The binder covers a mostly helical surface of a bacterial DUF1330 domain-containing protein, where small and nonpolar side chains lie among charged ones. Every effect described here is judged at the interface of a computed structure, so neither structures nor outcomes are measured.

Target: MNKGYWVVAYRSISDESALKTYGELAGAAIAANGGTLLVRTTGGLEVHEAGLKQRTVVVEFPSFEQAQRTYASDAYQAALRALGTAAERDFRIVEGVDQ

Starting nanobody: ELQLVESGGGLVQAGGSLTVSCAASGSVSGIVLMGWSRQAPGKERELVAEIFSNGKLFYADTVKGRFTISRDNAKNTLYLQMNSLKPEDTAMYYCAAIQLLGNGWDSRTYWGQGTQVTVSG

A model of the two together, with the target as the first chain:
Amino acid sequence: MNKGYWVVAYRSISDESALKTYGELAGAAIAANGGTLLVRTTGGLEVHEAGLKQRTVVVEFPSFEQAQRTYASDAYQAALRALGTAAERDFRIVEGVDQ
Amino acid sequence: ELQLVESGGGLVQAGGSLTVSCAASGSVSGIVLMGWSRQAPGKERELVAEIFSNGKLFYADTVKGRFTISRDNAKNTLYLQMNSLKPEDTAMYYCAAIQLLGNGWDSRTYWGQGTQVTVSG
């Protein structure tokens, strides 16, 4: 079964307090659904072409379906309400390659 | 363990007002979200209002402008002030909380037993 991924490139952040509360709720929702945080920008970030020098997050899930269910879960939707309009993001849920 | 107990429900005439309360007790640290949901007979539970640990509020469109959520941190009590009540607001009202456990990668959702609000037309 191929892994599932959240690949999230932030475009802007306008409210750091809301982002922090979002992060707490989102982290809990991810962990409860078998997600593993692979990337959250804490150091190196190199930008080319249309890329932005902004927070980048990658989360891995046991399957593409689990990645979808986690996004739709009540727990993650509560995190999205905490976020509101505090950030603009390119948010992608994608299936990983065969391994 | 966190416990939530709702109170203040009752019968009220359409156009009237009512405040319901939710007292939180036990292990109250780490709560990042408290809120109200409601369920009418034959319908799915729907979100009504939430207050986040940073003070941000959320209201469902169906109650915006009529309902006010607030929290008294000293008493660990959540309130829902409901004004301009309609028969459609008749439901069991449930308090809920999300609490982070340990280092913040584990959480638990708690629900109260509910308090009935009946709006007669």

Nanobody numbering is sequential, and its binding loops are CDR1, CDR2 and CDR3. Replaced residues belong to the binder, and the residues they touch to the target. Each design is compared with the parent sequence, the best so far.

## Design 1

Q: Binder Phe58 rests on target Arg81, and Leu100 on Glu24. Does changing phenylalanine 58 to leucine and leucine 100 to valine make the binder less effective?

A: Yes, it is predicted to be less effective. No reliable binding pose emerges; the smaller side chains may fall short of their partners.

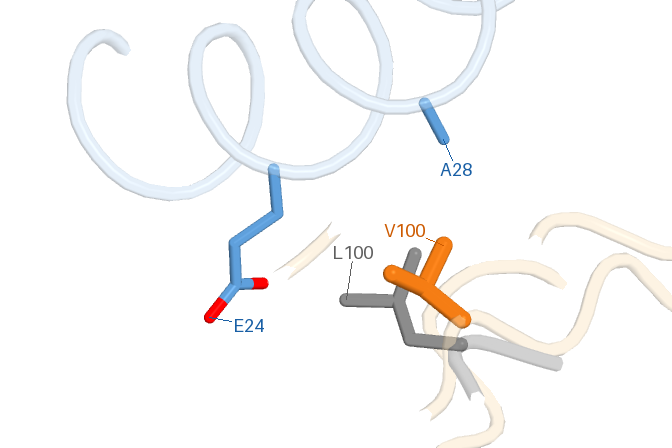
Leucine 100 to valine near Glu24 and Ala28, with the old side chain gray, the new orange and target residues blue. Dashes in these pictures mark polar contacts in a single prediction; the text counts only contacts that most of the models share.

## Design 2

Q: Phe52 in CDR2 nestles against Thr21, Leu25, Arg81 and Ala82, while Ser107 grazes Ala28. Which way does affinity move with phenylalanine 52 to glutamine and serine 107 to asparagine?

A: Predicted affinity falls steeply. The pose is uncertain, and a polar amide probably cannot reproduce the ring's packing.

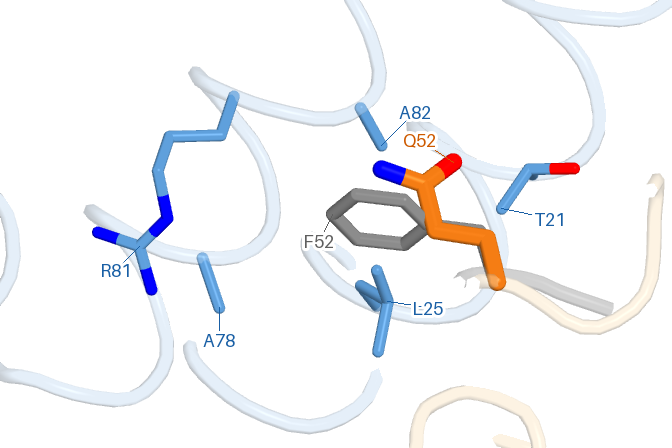
Phenylalanine 52 to glutamine near target Thr21, Leu25 and Arg81.

## Design 3

Q: Is binding better after phenylalanine 52 to valine, in that same patch, and leucine 100 to lysine, against Glu24?

A: No, it is computed to be far worse. The binder cannot be placed reliably, and any attraction between lysine and Glu24 seems insufficient.

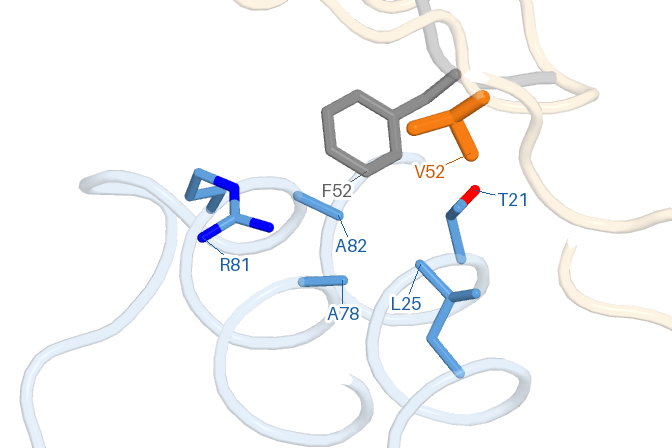
Phenylalanine 52 to valine near target Leu25, Arg81 and Ala82.

## Design 4

Q: Next to binder Phe52, Ser53 brushes Thr21 and Glu24. Could phenylalanine 52 to tyrosine with serine 53 to aspartate weaken the interaction?

A: Yes, weakening is predicted. The geometry is unresolved, but the added hydroxyl may fit poorly, or aspartate may repel Glu24.

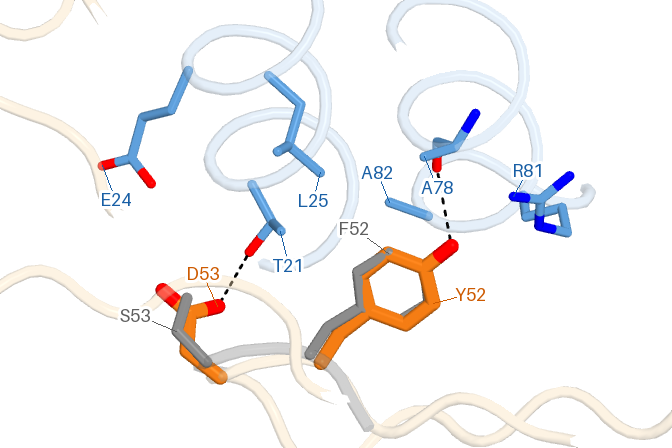
Phenylalanine 52 to tyrosine and serine 53 to aspartate near target Thr21 and Glu24.

## Design 5

Q: Glu50 forms a salt bridge with Arg81, which Phe52 also touches. Do glutamate 50 to leucine and phenylalanine 52 to arginine impair binding?

A: Yes, severely, by prediction. No dependable pose results. Removing a negative charge and adding a positive one beside Arg81 is plausibly unfavorable.

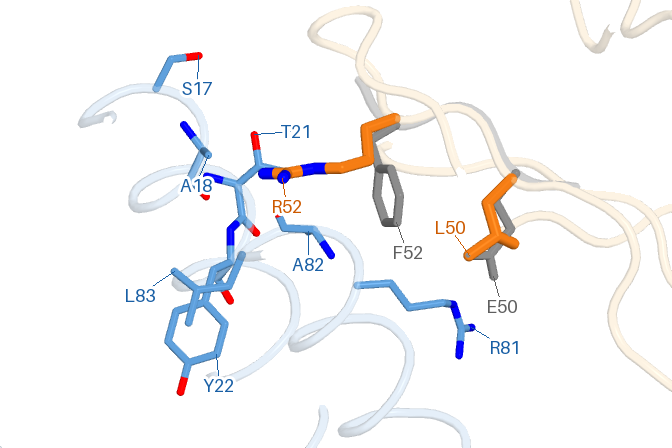
Glutamate 50 to leucine and phenylalanine 52 to arginine, laid onto the parent's pose near target Thr21 and Arg81.

## Design 6

Q: Val32 in CDR1 shares target Leu25 with Phe52. Where does affinity go with valine 32 to arginine and phenylalanine 52 to tryptophan?

A: Far downward, in the model. Contacts are uncertain, though both larger side chains may crowd Leu25.

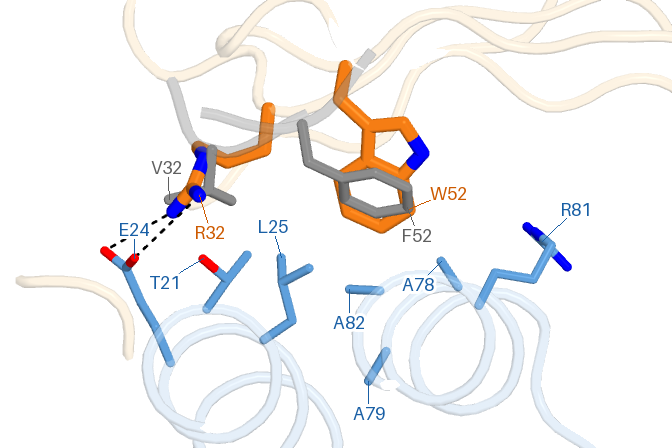
Valine 32 to arginine and phenylalanine 52 to tryptophan near target Leu25 and Arg81.

## Design 7

Q: Leu33 skims Leu25 and Ala78, and Leu100 lies against Glu24. Is binding better after leucine 33 to tyrosine and leucine 100 to valine?

A: Not better; predicted binding is about unchanged, and the parent sequence stays. Tyr33 settles against Ala78, Glu50 against Arg81 and Ser107 against Ala28, while Val100 hardly reaches Glu24. Gains and losses may cancel.

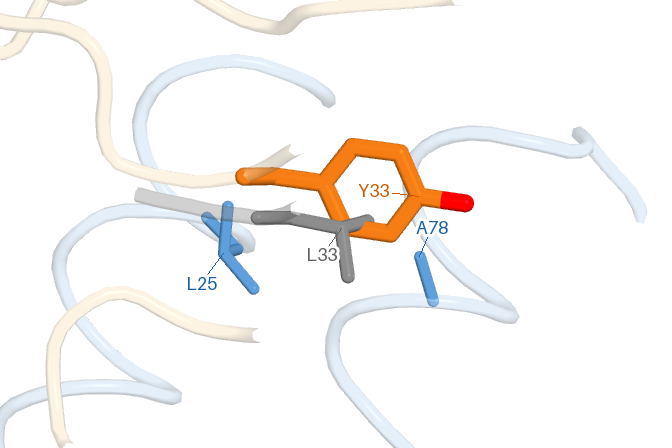
Leucine 33 to tyrosine near target Leu25 and Ala78.

## Design 8

Q: Trp105 in CDR3 covers Gly27, Ile30, Ala31 and Leu37. Could tryptophan 105 to serine, with phenylalanine 52 to tyrosine over Leu25, weaken the interaction?

A: Yes, it is expected to weaken greatly. Without a trustworthy pose, the loss cannot be pinned on either replacement.

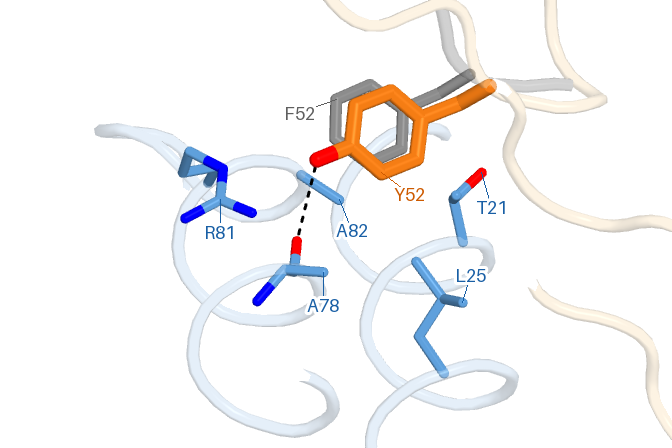
Phenylalanine 52 to tyrosine near target Thr21, Leu25 and Ala82.

## Design 9

Q: Val32 touches Leu25, while Gly30 and Leu57 lack lasting contacts. Do glycine 30 to arginine, valine 32 to isoleucine and leucine 57 to threonine make the binder less effective?

A: No, more effective by prediction, and all three carry forward. Ile32 reaches Thr21 and Glu24 as well as Leu25, while Arg30 and Thr57 find no steady partner. The extra packing may help, but its effect is not isolated.

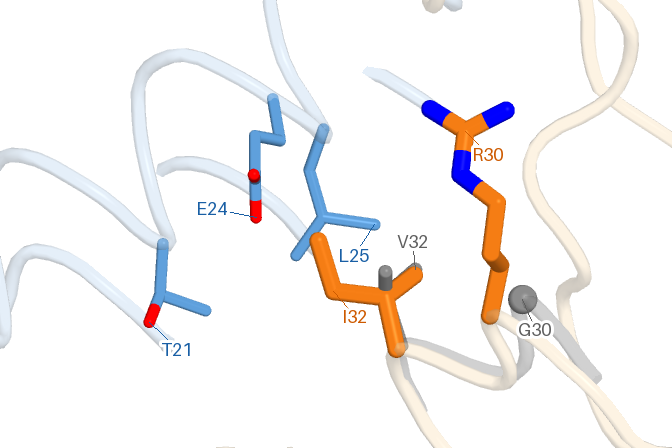
Valine 32 to isoleucine and glycine 30 to arginine, with target Thr21, Glu24 and Leu25.

## Design 10

Q: Phe58 meets Arg81, and Leu100 meets Glu24, which Gly104 grazes. Which way does affinity move with phenylalanine 58 to tryptophan, leucine 100 to tyrosine and glycine 104 to tyrosine?

A: Downward, as computed. Trp58 keeps Arg81 and Tyr104 gains Gly27, but Tyr100 disengages and Ile32 loses Thr21. The added bulk may disturb the fit.

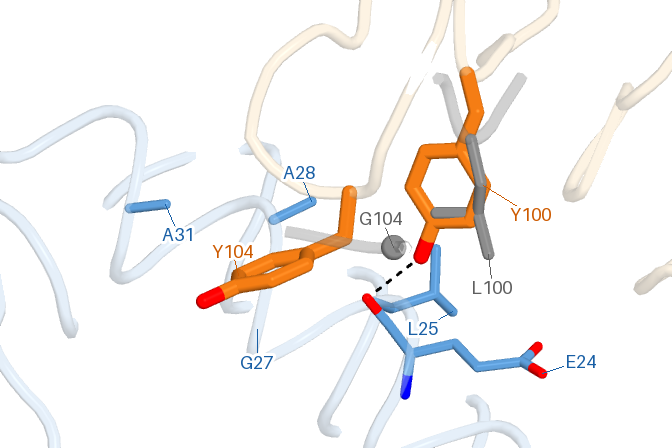
Glycine 104 to tyrosine and leucine 100 to tyrosine near target Glu24 and Gly27.

## Design 11

Q: Ile32 spans Thr21, Glu24 and Leu25, while Asp106 has no steady partner. Is binding better after isoleucine 32 to valine and aspartate 106 to asparagine?

A: No, it is modelled as about equal, and neither is kept. Val32 retains only Leu25, and Asn106 brushes Ala28. This cautions against crediting isoleucine alone for the earlier gain.

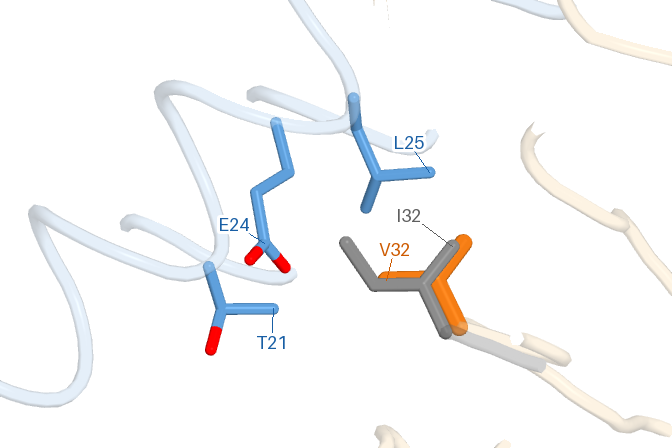
Isoleucine 32 to valine near target Thr21, Glu24 and Leu25.

## Design 12

Q: Glu50 and Phe52 both engage Arg81. Could glutamate 50 to aspartate and phenylalanine 52 to leucine weaken the interaction?

A: Yes, a large loss is predicted, with no convincing pose. Charge and nonpolar character survive, so reach and shape probably matter too.

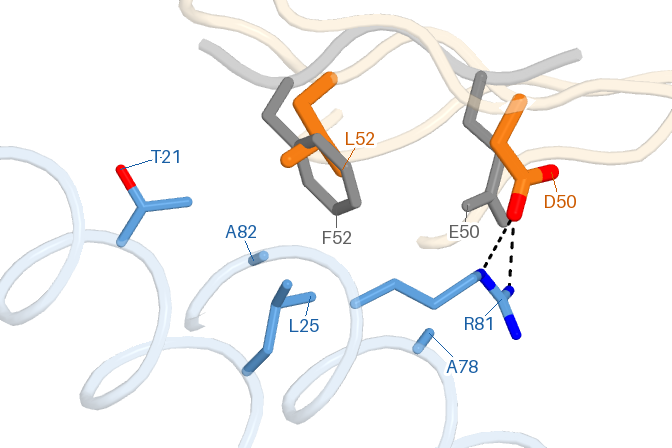
Glutamate 50 to aspartate and phenylalanine 52 to leucine near target Leu25 and Arg81.

## Design 13

Q: Asn54 now lightly touches Ser17, Ala18 and Thr21, while Trp105 covers Gly27, Ile30, Ala31 and Leu37. Do asparagine 54 to aspartate and tryptophan 105 to aspartate impair binding?

A: No, predicted binding improves, and both join the parent sequence. Asp54 hydrogen-bonds to Ser17, while Asp105 only skims Gly27, Ala28 and Ala31. Binder Lys56 gains packing against Ala18, and Glu50 against Arg81. Closer seating of CDR2 may outweigh the lost tryptophan contacts.

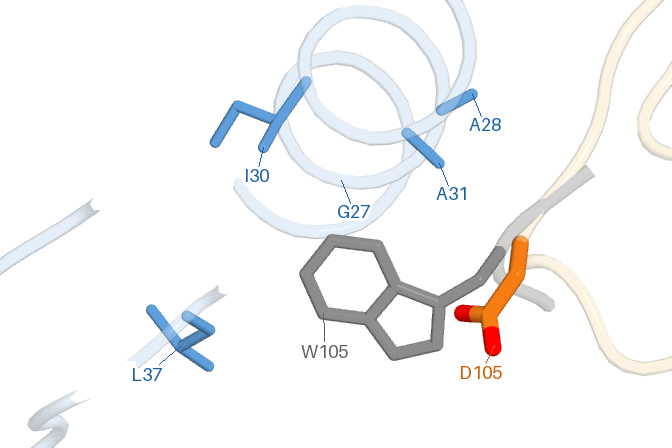
Tryptophan 105 to aspartate near target Gly27, Ile30, Ala31 and Leu37.

## Design 14

Q: Phe52 still bridges Thr21, Leu25, Arg81 and Ala82, and Ser107 grazes Ala28. Where does affinity go with phenylalanine 52 to isoleucine and serine 107 to glycine?

A: Sharply downward, by prediction. Ile52 holds only Ala82, and Gly107 still grazes Ala28. Binder Asp54 loses its bond to Ser17, and Lys56 loses Ala18 and a salt bridge to Asp15. New contacts from Leu33 to Leu25, and Asp105 to Gly27 and Ala28, apparently cannot compensate.

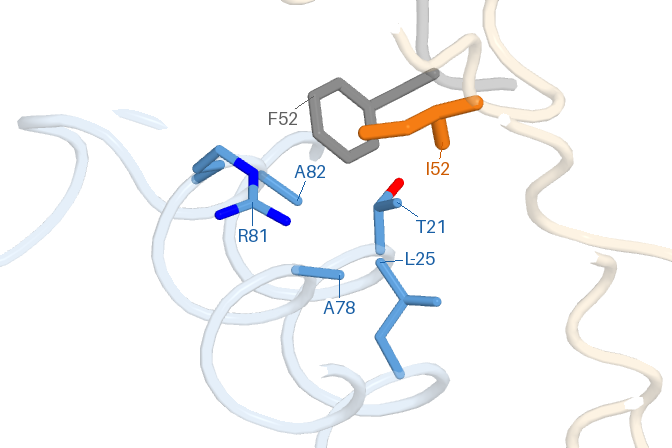
Phenylalanine 52 to isoleucine near target Thr21, Leu25, Arg81 and Ala82.

## Design 15

Q: Asp106 and Ser107 both just reach Ala28. Is binding better after aspartate 106 to glutamine and serine 107 to alanine?

A: Better, yes, as computed, and both are kept. Each still only brushes Ala28, so the contacts do not explain the gain.

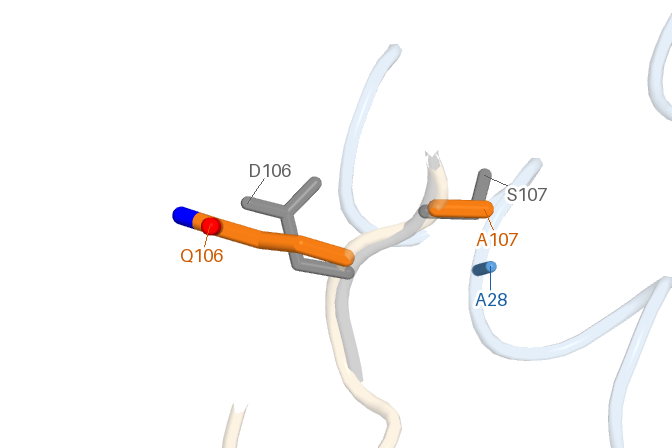
Aspartate 106 to glutamine and serine 107 to alanine near target Ala28.

## Design 16

Q: Phe52 occupies its usual patch; Asp54 now only skims Ser17, Ala18 and Thr21, and Asp105 skims Ala28 and Ala31. Could phenylalanine 52 to isoleucine, aspartate 54 to glutamate and aspartate 105 to asparagine weaken the interaction?

A: Yes, it is predicted to be much weaker. Glu54 leans on Ser17 and hydrogen-bonds to Thr21, but Ile52 loses Leu25 and Arg81, Asn105 disengages, and binder Lys56 leaves Ala18. Isoleucine probably cannot span the patch as the ring does.

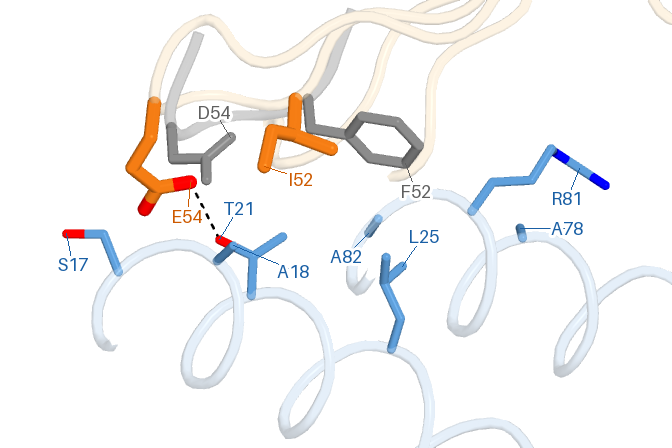
Phenylalanine 52 to isoleucine and aspartate 54 to glutamate near target Ser17, Thr21 and Ala82.

## Design 17

Q: Lys56 pairs with Asp15 and rests on Ala18, Phe58 meets Arg81, and Ala107 grazes Ala28. Do lysine 56 to valine, phenylalanine 58 to aspartate and alanine 107 to tyrosine make the binder less effective?

A: Yes, far less in the prediction, which yields no reliable pose. Losing the salt bridge and the ring against Arg81 may both contribute.

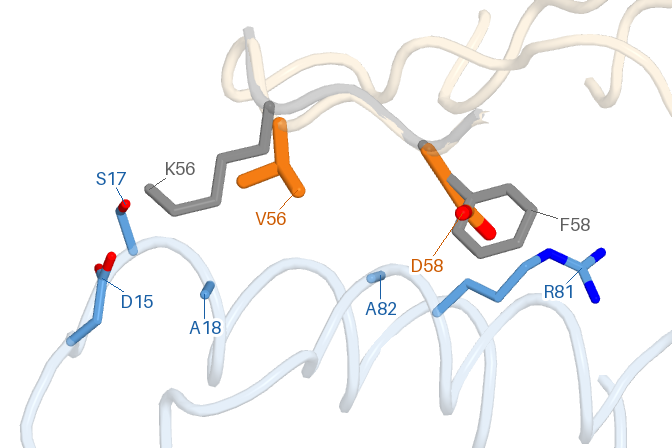
Lysine 56 to valine and phenylalanine 58 to aspartate, laid onto the parent's pose near target Asp15, Ala18 and Arg81.

## What the target wants

Design 15 is the best overall. It is predicted to bind far better than the start, with moderate confidence in its modelled interface.

Final sequence: ELQLVESGGGLVQAGGSLTVSCAASGSVSRIILMGWSRQAPGKERELVAEIFSDGKTFYADTVKGRFTISRDNAKNTLYLQMNSLKPEDTAMYYCAAIQLLGNGDQARTYWGQGTQVTVSG

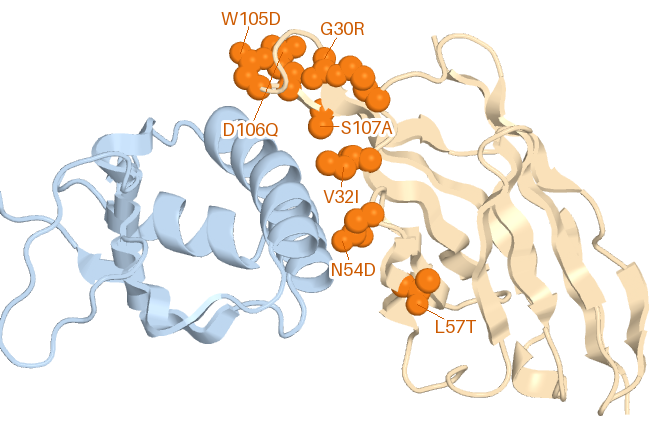
The final complex, with the target pale blue, the binder pale orange and side chains that differ from the start as orange spheres.

The predictions favor phenylalanine at binder position 52, spanning target Thr21, Leu25, Arg81 and Ala82. Every design replacing it fares worse, although each carries other replacements too. Around target Arg81, they favor the Glu50 salt bridge and nonpolar packing from Phe58 and framework Leu47. Binder Lys56 supplies a positive charge for target Asp15, while aliphatic side chains at binder positions 32, 98 and 100 cover the helix around Glu24 and Leu25.

Tryptophan at binder position 105 appears dispensable, at least alongside Asp54. The predictions discourage shortening or removing the acid at 50, stripping Lys56 and Phe58 together, and introducing several bulky side chains at once.